Designing a minibinder for a Bacillota nucleotidyltransferase domain protein

The starting design is a 93-residue minibinder that lays its beta strands across a helix and nearby loops of its target, a polymerase beta nucleotidyltransferase domain-containing protein from Bacillota.

Target sequence: MVGMEVQFDPVRARETWRRRAARKAEEEQGLREAALARARIIAARLKKDYGVKRVYLYGSLAWGRFDEHSDIDLFAVGFPRSANYWAALAAMEHLAVPFPLQIILAETAHPSLRQRVEREGVPL

Starting binder: MKLTDKEIELAEKPDYEELKKAAEEYVELLKKELPDATINLEEVNKDRKIFFYKIKMKDGEIYSLKISPRTRDEDGVTRYIMRPRVNKVFNAQ

Folding the sequences together gives this model.
């Protein structure tokens, strides 16, 4: 049956790829929602328990594609000099599980990052 | 501090003691690059296996060095890495 070989079907192959892309997008949206929920909790804790004035979200969670390798990127304004920075960071890592966490202080951040985040960051 | 941005690949899946040793070895290498700095372990998140170091530079500038484990799955192979991150911080008293 030489003329009846159907080992490759480009329509079926394209549908398979479309289905995989849709599932990947759903998974990434779920990760984004979970990460955002944690970011809001962390921001609230930084403000309430450590006296941080404002917290912004930046990086891939704010502006980009968030996937399983992405960090929660937070920008903390007004972290008091009297607060124990190291203890705060260690404690917030617990709330971030399972996501990696990055917290940058506005007062010591690179000027280009500070300018962009203060203009375009997502307030939490 | 270019050395602090470079990821460190581990040969096999590490336990806590292996991660602690890897962080200590990284810090010893960093001390060679920064002979006038003091580098002290300030906090550990044991559940996440994350090590937080304080780097005090000769000029009084303070940096946070966070060394954290990560995994990557590439081409069916799981890779284990330690990722250092350095941020300038206040001199907390």
């Amino acid at each position: 049956m030489v003329g009846m070989e159907v080992q490759f079907d480009p329509v079926r192959a394209r549908e398979t790829w479309r289905r995989r892309a849709a599932r990947k997008a759903e998974e990434e949206q779920g990760l984004r929602e979970a990460a955002l929920a944690r970011a809001r909790i962390i921001a609230a804790r930084l403000k309430k328990d450590y006296g941080v004035k404002r917290v912004y979200l930046y990086g891939s969670l704010a502006w980009g594609r968030f996937d399983e390798h992405s960090d929660i990127d937070l920008f903390a304004v007004g972290f008091p000099r009297s607060a124990n920075y190291w203890a705060a960071l260690a404690a917030m890592e617990h709330l971030a599980v399972p996501f990696p966490l990055q917290i940058i202080l506005a007062e010591t951040a690179h000027p280009s990052l500070r300018q962009r985040v203060e203009r375009e960051g997502v307030p939490l | 501090m270019k050395l602090t941005d470079k990821e460190i690949e581990l040969a096999e899946k590490p336990d806590y003691e292996e991660l602690k040793k890897a962080a200590e070895e990284y810090v010893e290498l960093l001390k060679k690059e920064l002979p006038d700095a003091t580098i002290n372990l300030e906090e550990v998140n044991k559940d996440r296996k994350i090590f937080f170091y304080k780097i005090k530079m000769k000029d009084g500038e303070i940096y946070s060095l966070k060394i954290s484990p990560r995994t990557r799955d590439e081409d069916g192979v799981t890779r284990y890495i330690m990722r250092p991150r350095v941020n300038k911080v206040f001199n907390a008293q």

The binder's Glu42, Glu43, Lys54, Ile62, Ser64 and Val89 gather around Trp86 on the target helix. Further along, target Glu93 forms salt bridges with binder Arg48 and Lys66. Binder Arg70 and Arg83 pair with target Asp71, while binder Lys88 and Phe90 rest against target Thr108. All structures and binding outcomes here are computed predictions, not measurements.

Each candidate makes substitutions in the baseline, the best binder so far.

1. What does Lys2Phe mean for binding to the target? Result: Enhanced binding is predicted. Neither side chain holds a lasting target contact from this loop position. Elsewhere, binder Asn45 now packs against target Ala90, but the contacts do not clearly explain the gain. This candidate becomes the baseline.

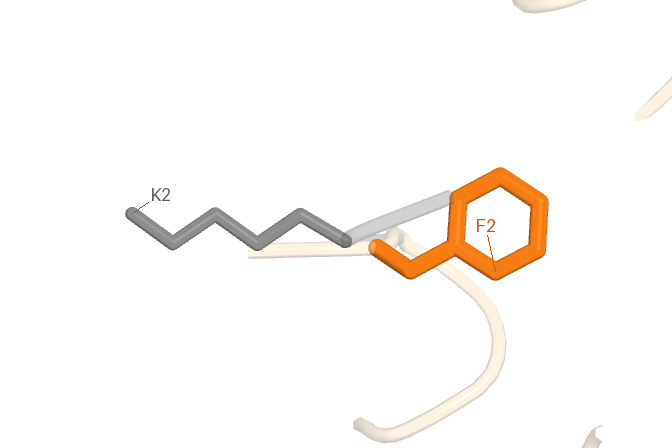
Lys2Phe, with no target residue near enough to draw; close-ups show the old side chain in gray, the new in orange and target residues in blue. The close-ups each come from a single predicted structure, whose polar contacts are dashed; the discussion ignores those that don't recur across predictions.

2. What is the verdict on Met1Gln + Asp73Glu: tighter, looser or the same? Result: Tighter, by prediction. Neither position steadily touches the target, before or after. Among small shifts elsewhere, binder Arg48 gains a hydrogen bond to the backbone of target Pro98, and binder Val89 leaves target Trp86. The cause is unclear, and both substitutions carry forward.

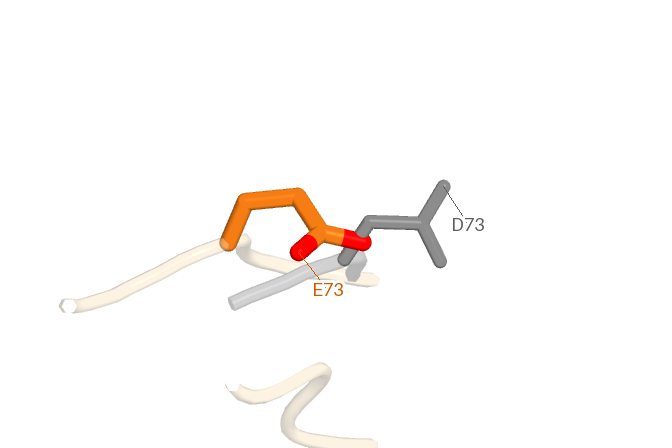
Asp73Glu, with no target residue within drawing range.

3. Would you expect Lys54Trp + Lys88Ser to help the binder engage? Result: No, it is predicted to hinder engagement severely. In the baseline, Lys54 lies against target Trp86, and Lys88 meets target Thr108 through packing and a backbone hydrogen bond. The candidate cannot be placed reliably on the target. Crowding by tryptophan or lost packing with serine could be responsible, and neither is kept.

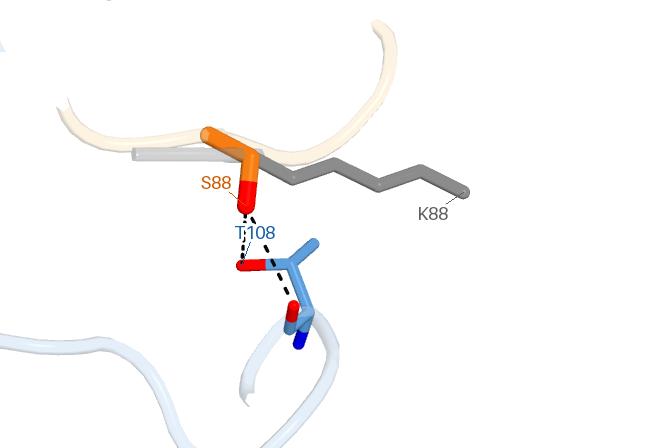
Lys88Ser beside target Thr108.

4. Does Glu42Met + Ser64Gly make the binder stickier? Result: Yes, stickier in the model. Met42 packs against target Trp86 as the glutamate did. Ser64 lay against target Tyr85 and Trp86, whereas glycine only grazes the tryptophan. A less polar neighbor or extra room may suit that large ring, though the two effects are not separated here. Both join the baseline.

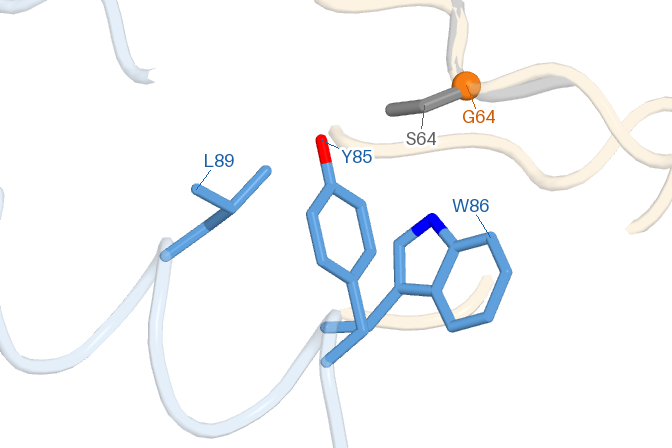
Ser64Gly with target Tyr85, Trp86 and Leu89.

5. Is the Ile50Val + Lys54Arg candidate going to bind worse? Result: Yes, predicted binding is worse. Val50 still touches target Glu93, and Arg54 still touches target Trp86. However, binder Arg48 loses its salt bridge to target Glu93 and its hydrogen bonds to the target backbone at Glu93 and Phe99. That may outweigh new packing by binder Val89 and Phe90. The baseline stands.

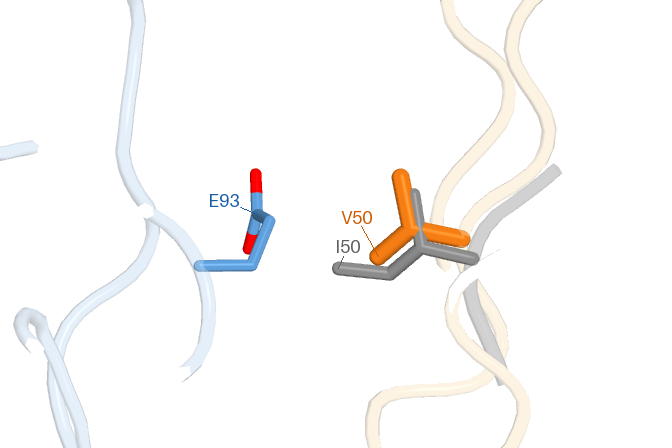
Ile50Val next to target Glu93.

6. Suppose Lys66His is introduced: what happens to binding? Result: It is predicted to weaken sharply. Lys66 forms a salt bridge with target Glu93 and a hydrogen bond to the backbone of target Leu101. Histidine, shorter and mostly neutral, only brushes them, so reach and charge probably both matter. A new salt bridge from binder Arg85 to target Asp71 does not rescue the candidate, which is dropped.

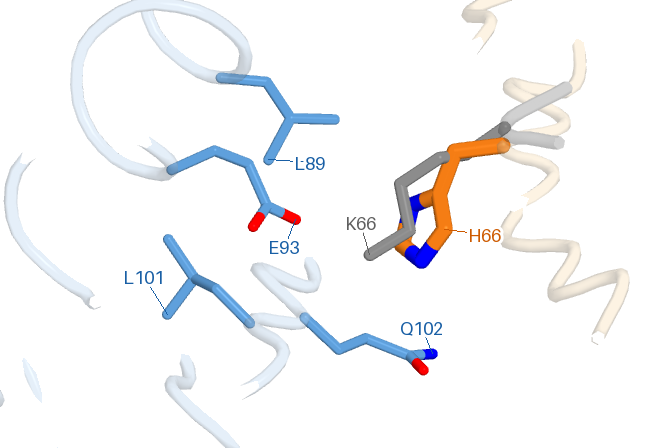
Lys66His among target Leu89, Glu93, Leu101 and Gln102.

7. What is the binding consequence of Met42Val + Arg72Glu? Result: Reduced binding is predicted. Val42 keeps the contact with target Trp86, and position 72 only skims target His69 either way. Binder Glu43, Arg48 and Phe52 lose contacts elsewhere. A negative charge may be unwelcome near the target loop carrying Asp71, but either substitution could be at fault. Neither is retained.

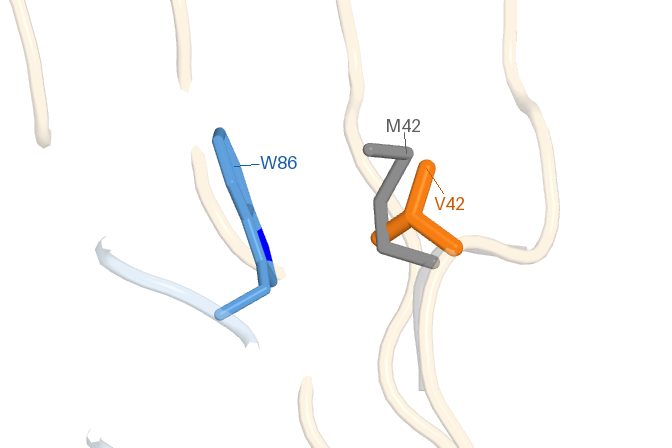
Met42Val beside target Trp86.

8. Is binding tighter, looser or the same with Lys54Ala + Ile81Val? Result: About the same, as modelled. Alanine still packs against target Trp86, position 81 has no lasting target contact in either form, and binder Asp47 picks up target His94. The length and charge of Lys54 therefore seem dispensable. The baseline is unchanged.

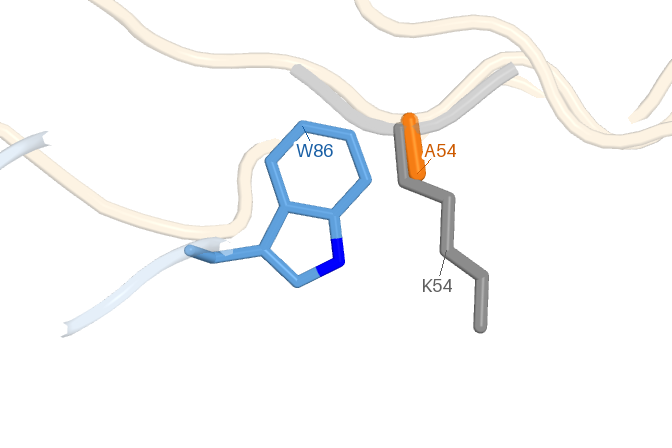
Lys54Ala next to target Trp86.

9. Should Glu73Asp help the binder engage the target? Result: No, predicted engagement seems unaffected. Glutamate lightly touches target His69, while aspartate sits near the like charge of target Glu68 at no evident cost. This reversal hints that Met1Gln mattered more in candidate 2, although the baseline has since changed. Glu73 stays.

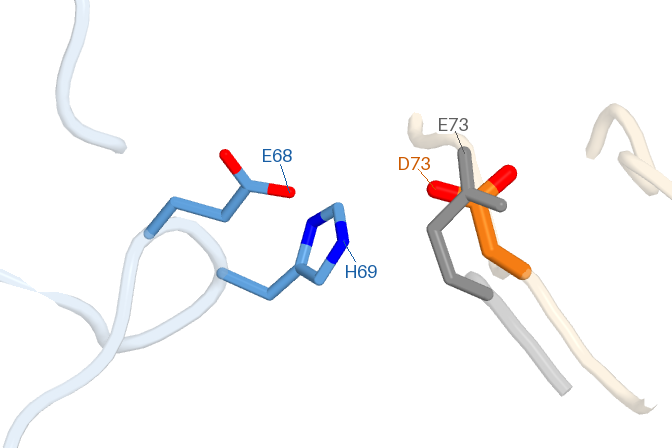
Glu73Asp with target Glu68 and His69.

10. Does Pro84Ile make the binder stickier to the target? Result: Yes, it is computed to be stickier. Neither residue makes a steady target contact, but neighboring binder Arg85 gains a salt bridge to target Asp71, while binder Glu43 and Asn45 give up contacts. Proline lacks a backbone NH and fits strands poorly, so isoleucine may help this strand present its side chains. The substitution enters the baseline.

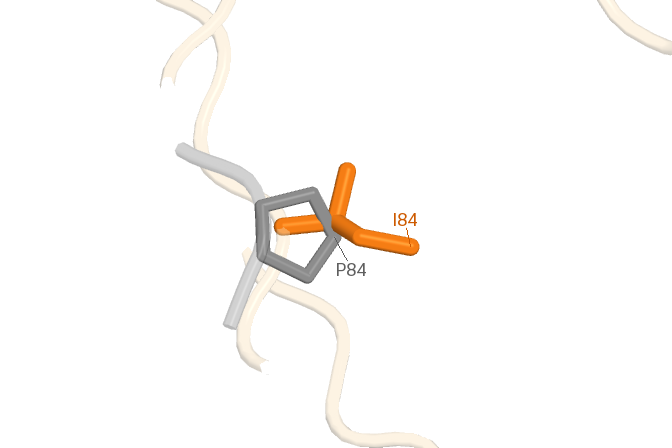
Pro84Ile, with no target residue close enough to show.

11. Will the Val89Asn candidate bind the target worse? Result: Yes, far worse in the prediction. Val89 packs against target Tyr85 and makes a backbone hydrogen bond to target Thr108. Asparagine makes only glancing contact with these and with target Ile104 and Leu105, and binder Tyr53 and Ile62 lose their hold on target Trp86. A polar amide probably suits this hydrophobic patch poorly. Valine stays.

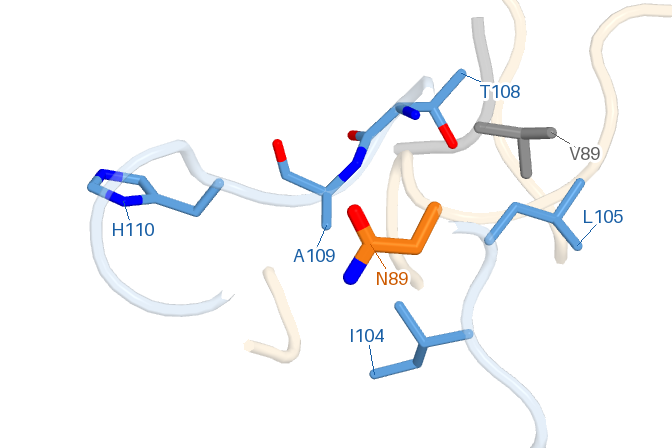
Val89Asn, with the old binder overlaid on the new pose, near target Ile104, Leu105 and Thr108.

12. If Arg48Lys is introduced, what happens to binding? Result: Little change is expected. Lysine preserves the salt bridge to target Glu93 and the packing against target Val97. It bonds to the target backbone at Phe99, where arginine used Glu93 and Pro98. Either long, positive side chain appears to serve, and the baseline keeps arginine.

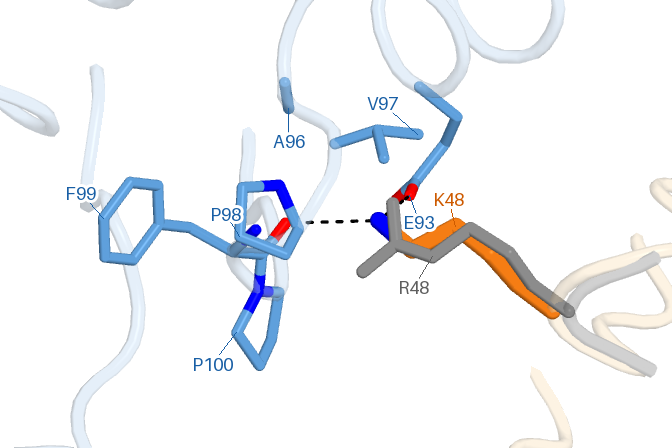
Arg48Lys with target Glu93 and the stretch from Ala96 to Pro100.

13. How does Phe52Lys affect binding to the target? Result: Greatly reduced binding is predicted. Phe52 rests on the target helix at Leu89 and Glu93. With lysine, no dependable bound arrangement emerges, so its contacts are unknown. The likely problem is trading a broad hydrophobic ring for a charge that is costly to bury. The candidate is set aside.

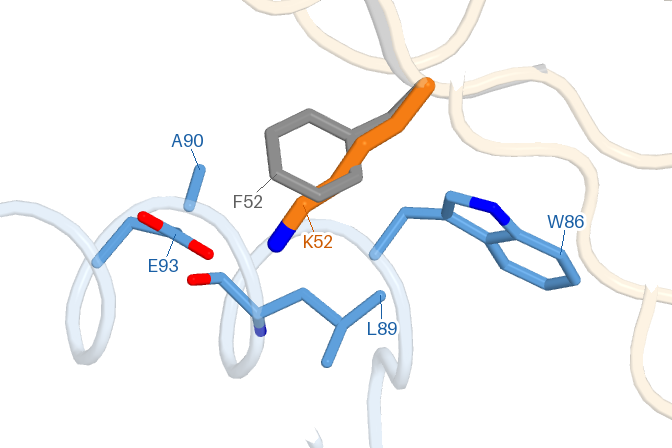
Phe52Lys, overlaid on the earlier design's pose, with target Trp86, Leu89, Ala90 and Glu93.

14. What is the verdict on Gly64Trp: tighter, looser or the same? Result: Much looser, by prediction. Where glycine just grazes target Trp86, tryptophan hydrogen-bonds to target Tyr85 and packs against it and target Gln102. Although other contacts also appear, binder Tyr53, Asn87 and Phe90 lose theirs with target Trp86, Ile104 and Tyr85, respectively. The bulky ring probably disturbs the surrounding fit. Glycine stays.

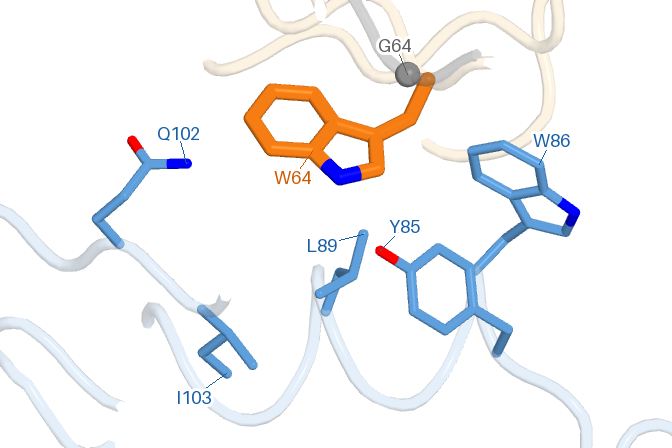
Gly64Trp among target Tyr85, Trp86, Leu89, Gln102 and Ile103.

15. Would you expect Lys66Trp to help engagement? Result: No, it is expected to hinder it. Tryptophan packs against target Leu89 and Gln102 but gives up lysine's bonds to target Glu93 and Leu101. The new packing may explain why it costs less than histidine did, yet both substitutions point to the value of lysine's charged tip. Lys66 is retained.

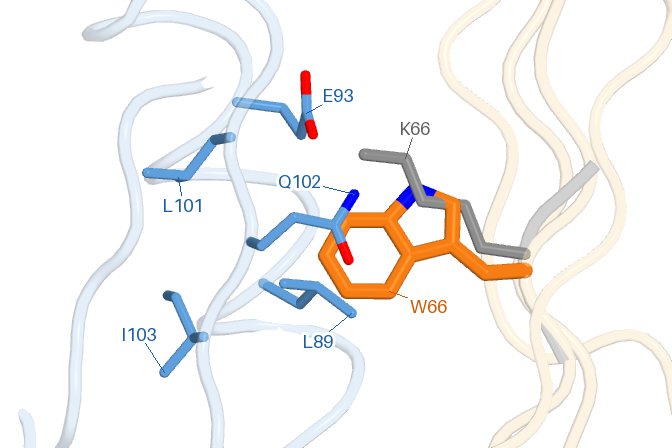
Lys66Trp with target Leu89, Glu93 and Leu101 through Ile103.

16. Does Met42Pro make the binder stickier? Result: No, about equally sticky in the model. Proline loses methionine's contact with target Trp86, while binder Glu43 gains packing against target Ala87 and binder Asn45 hydrogen-bonds to target Ala90 and His94. These gains may compensate, or the methionine contact may simply matter little. Met42 stays.

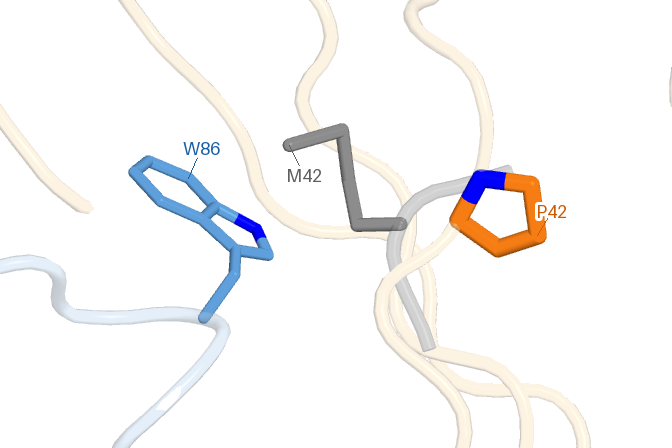
Met42Pro near target Trp86.

17. Is Glu73Asp, made in the current baseline, going to bind worse? Result: No, predicted binding is about equal. Both side chains only brush target His69. Binder Asn87 gains a hydrogen bond to target Tyr85, while binder Arg70 loses its bond to the backbone of target His69. The two acids again look interchangeable, and the baseline holds.

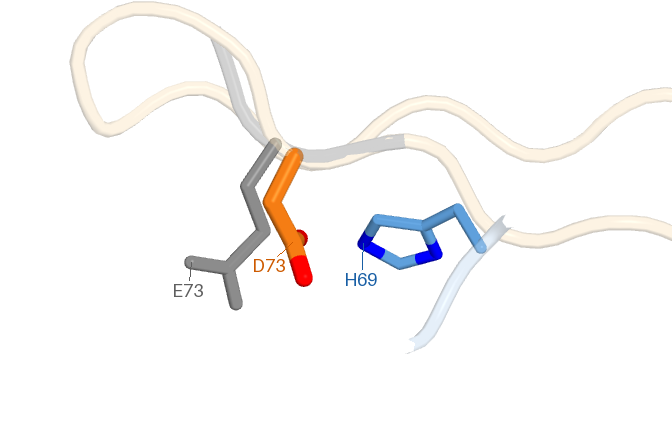
Glu73Asp beside target His69.

The best design overall is candidate 10, carrying Met1Gln + Lys2Phe + Glu42Met + Ser64Gly + Asp73Glu + Pro84Ile. Its predicted binding is far better than that of the starting design, and its interface is modelled with confidence.

Final binder: QFLTDKEIELAEKPDYEELKKAAEEYVELLKKELPDATINLMEVNKDRKIFFYKIKMKDGEIYGLKISPRTREEDGVTRYIMRIRVNKVFNAQ

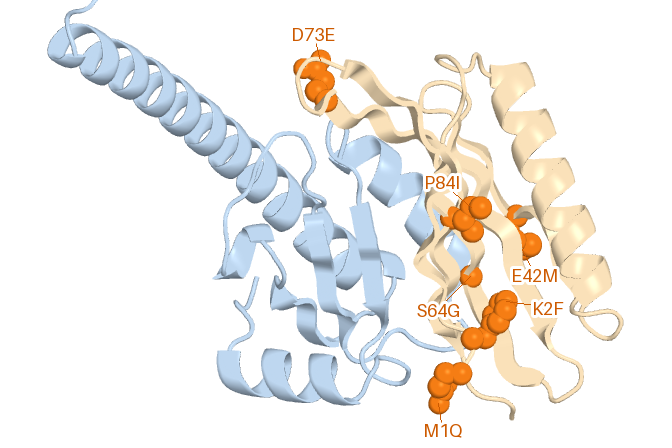
The final complex, with the target in pale blue, the binder in pale orange and side chains that differ from the start as orange spheres.

What does this target want from a binder? The predictions favor hydrophobic packing against its helix, with binder Phe52 on target Leu89 and binder Val89 on target Tyr85. Around target Trp86, they favor a small residue at binder position 64. Binder positions 42 and 54 tolerate proline and alanine, respectively, though other substitutions there fare worse as parts of pairs.

They also favor long, positive side chains facing the target's acids. Target Glu93 is served by lysine at binder position 66 and by arginine or lysine at 48. Target Asp71 pairs with binder Arg70, Arg83 and Arg85, although no candidate tests these directly. Positions without steady contact count too, with phenylalanine preferred to lysine at binder position 2 and isoleucine to proline at 84.

In the binder, the predictions argue against lysine at 52, a polar amide at 89, a bulky ring at 64 and trading the charged tip of Lys66 for an aromatic side chain.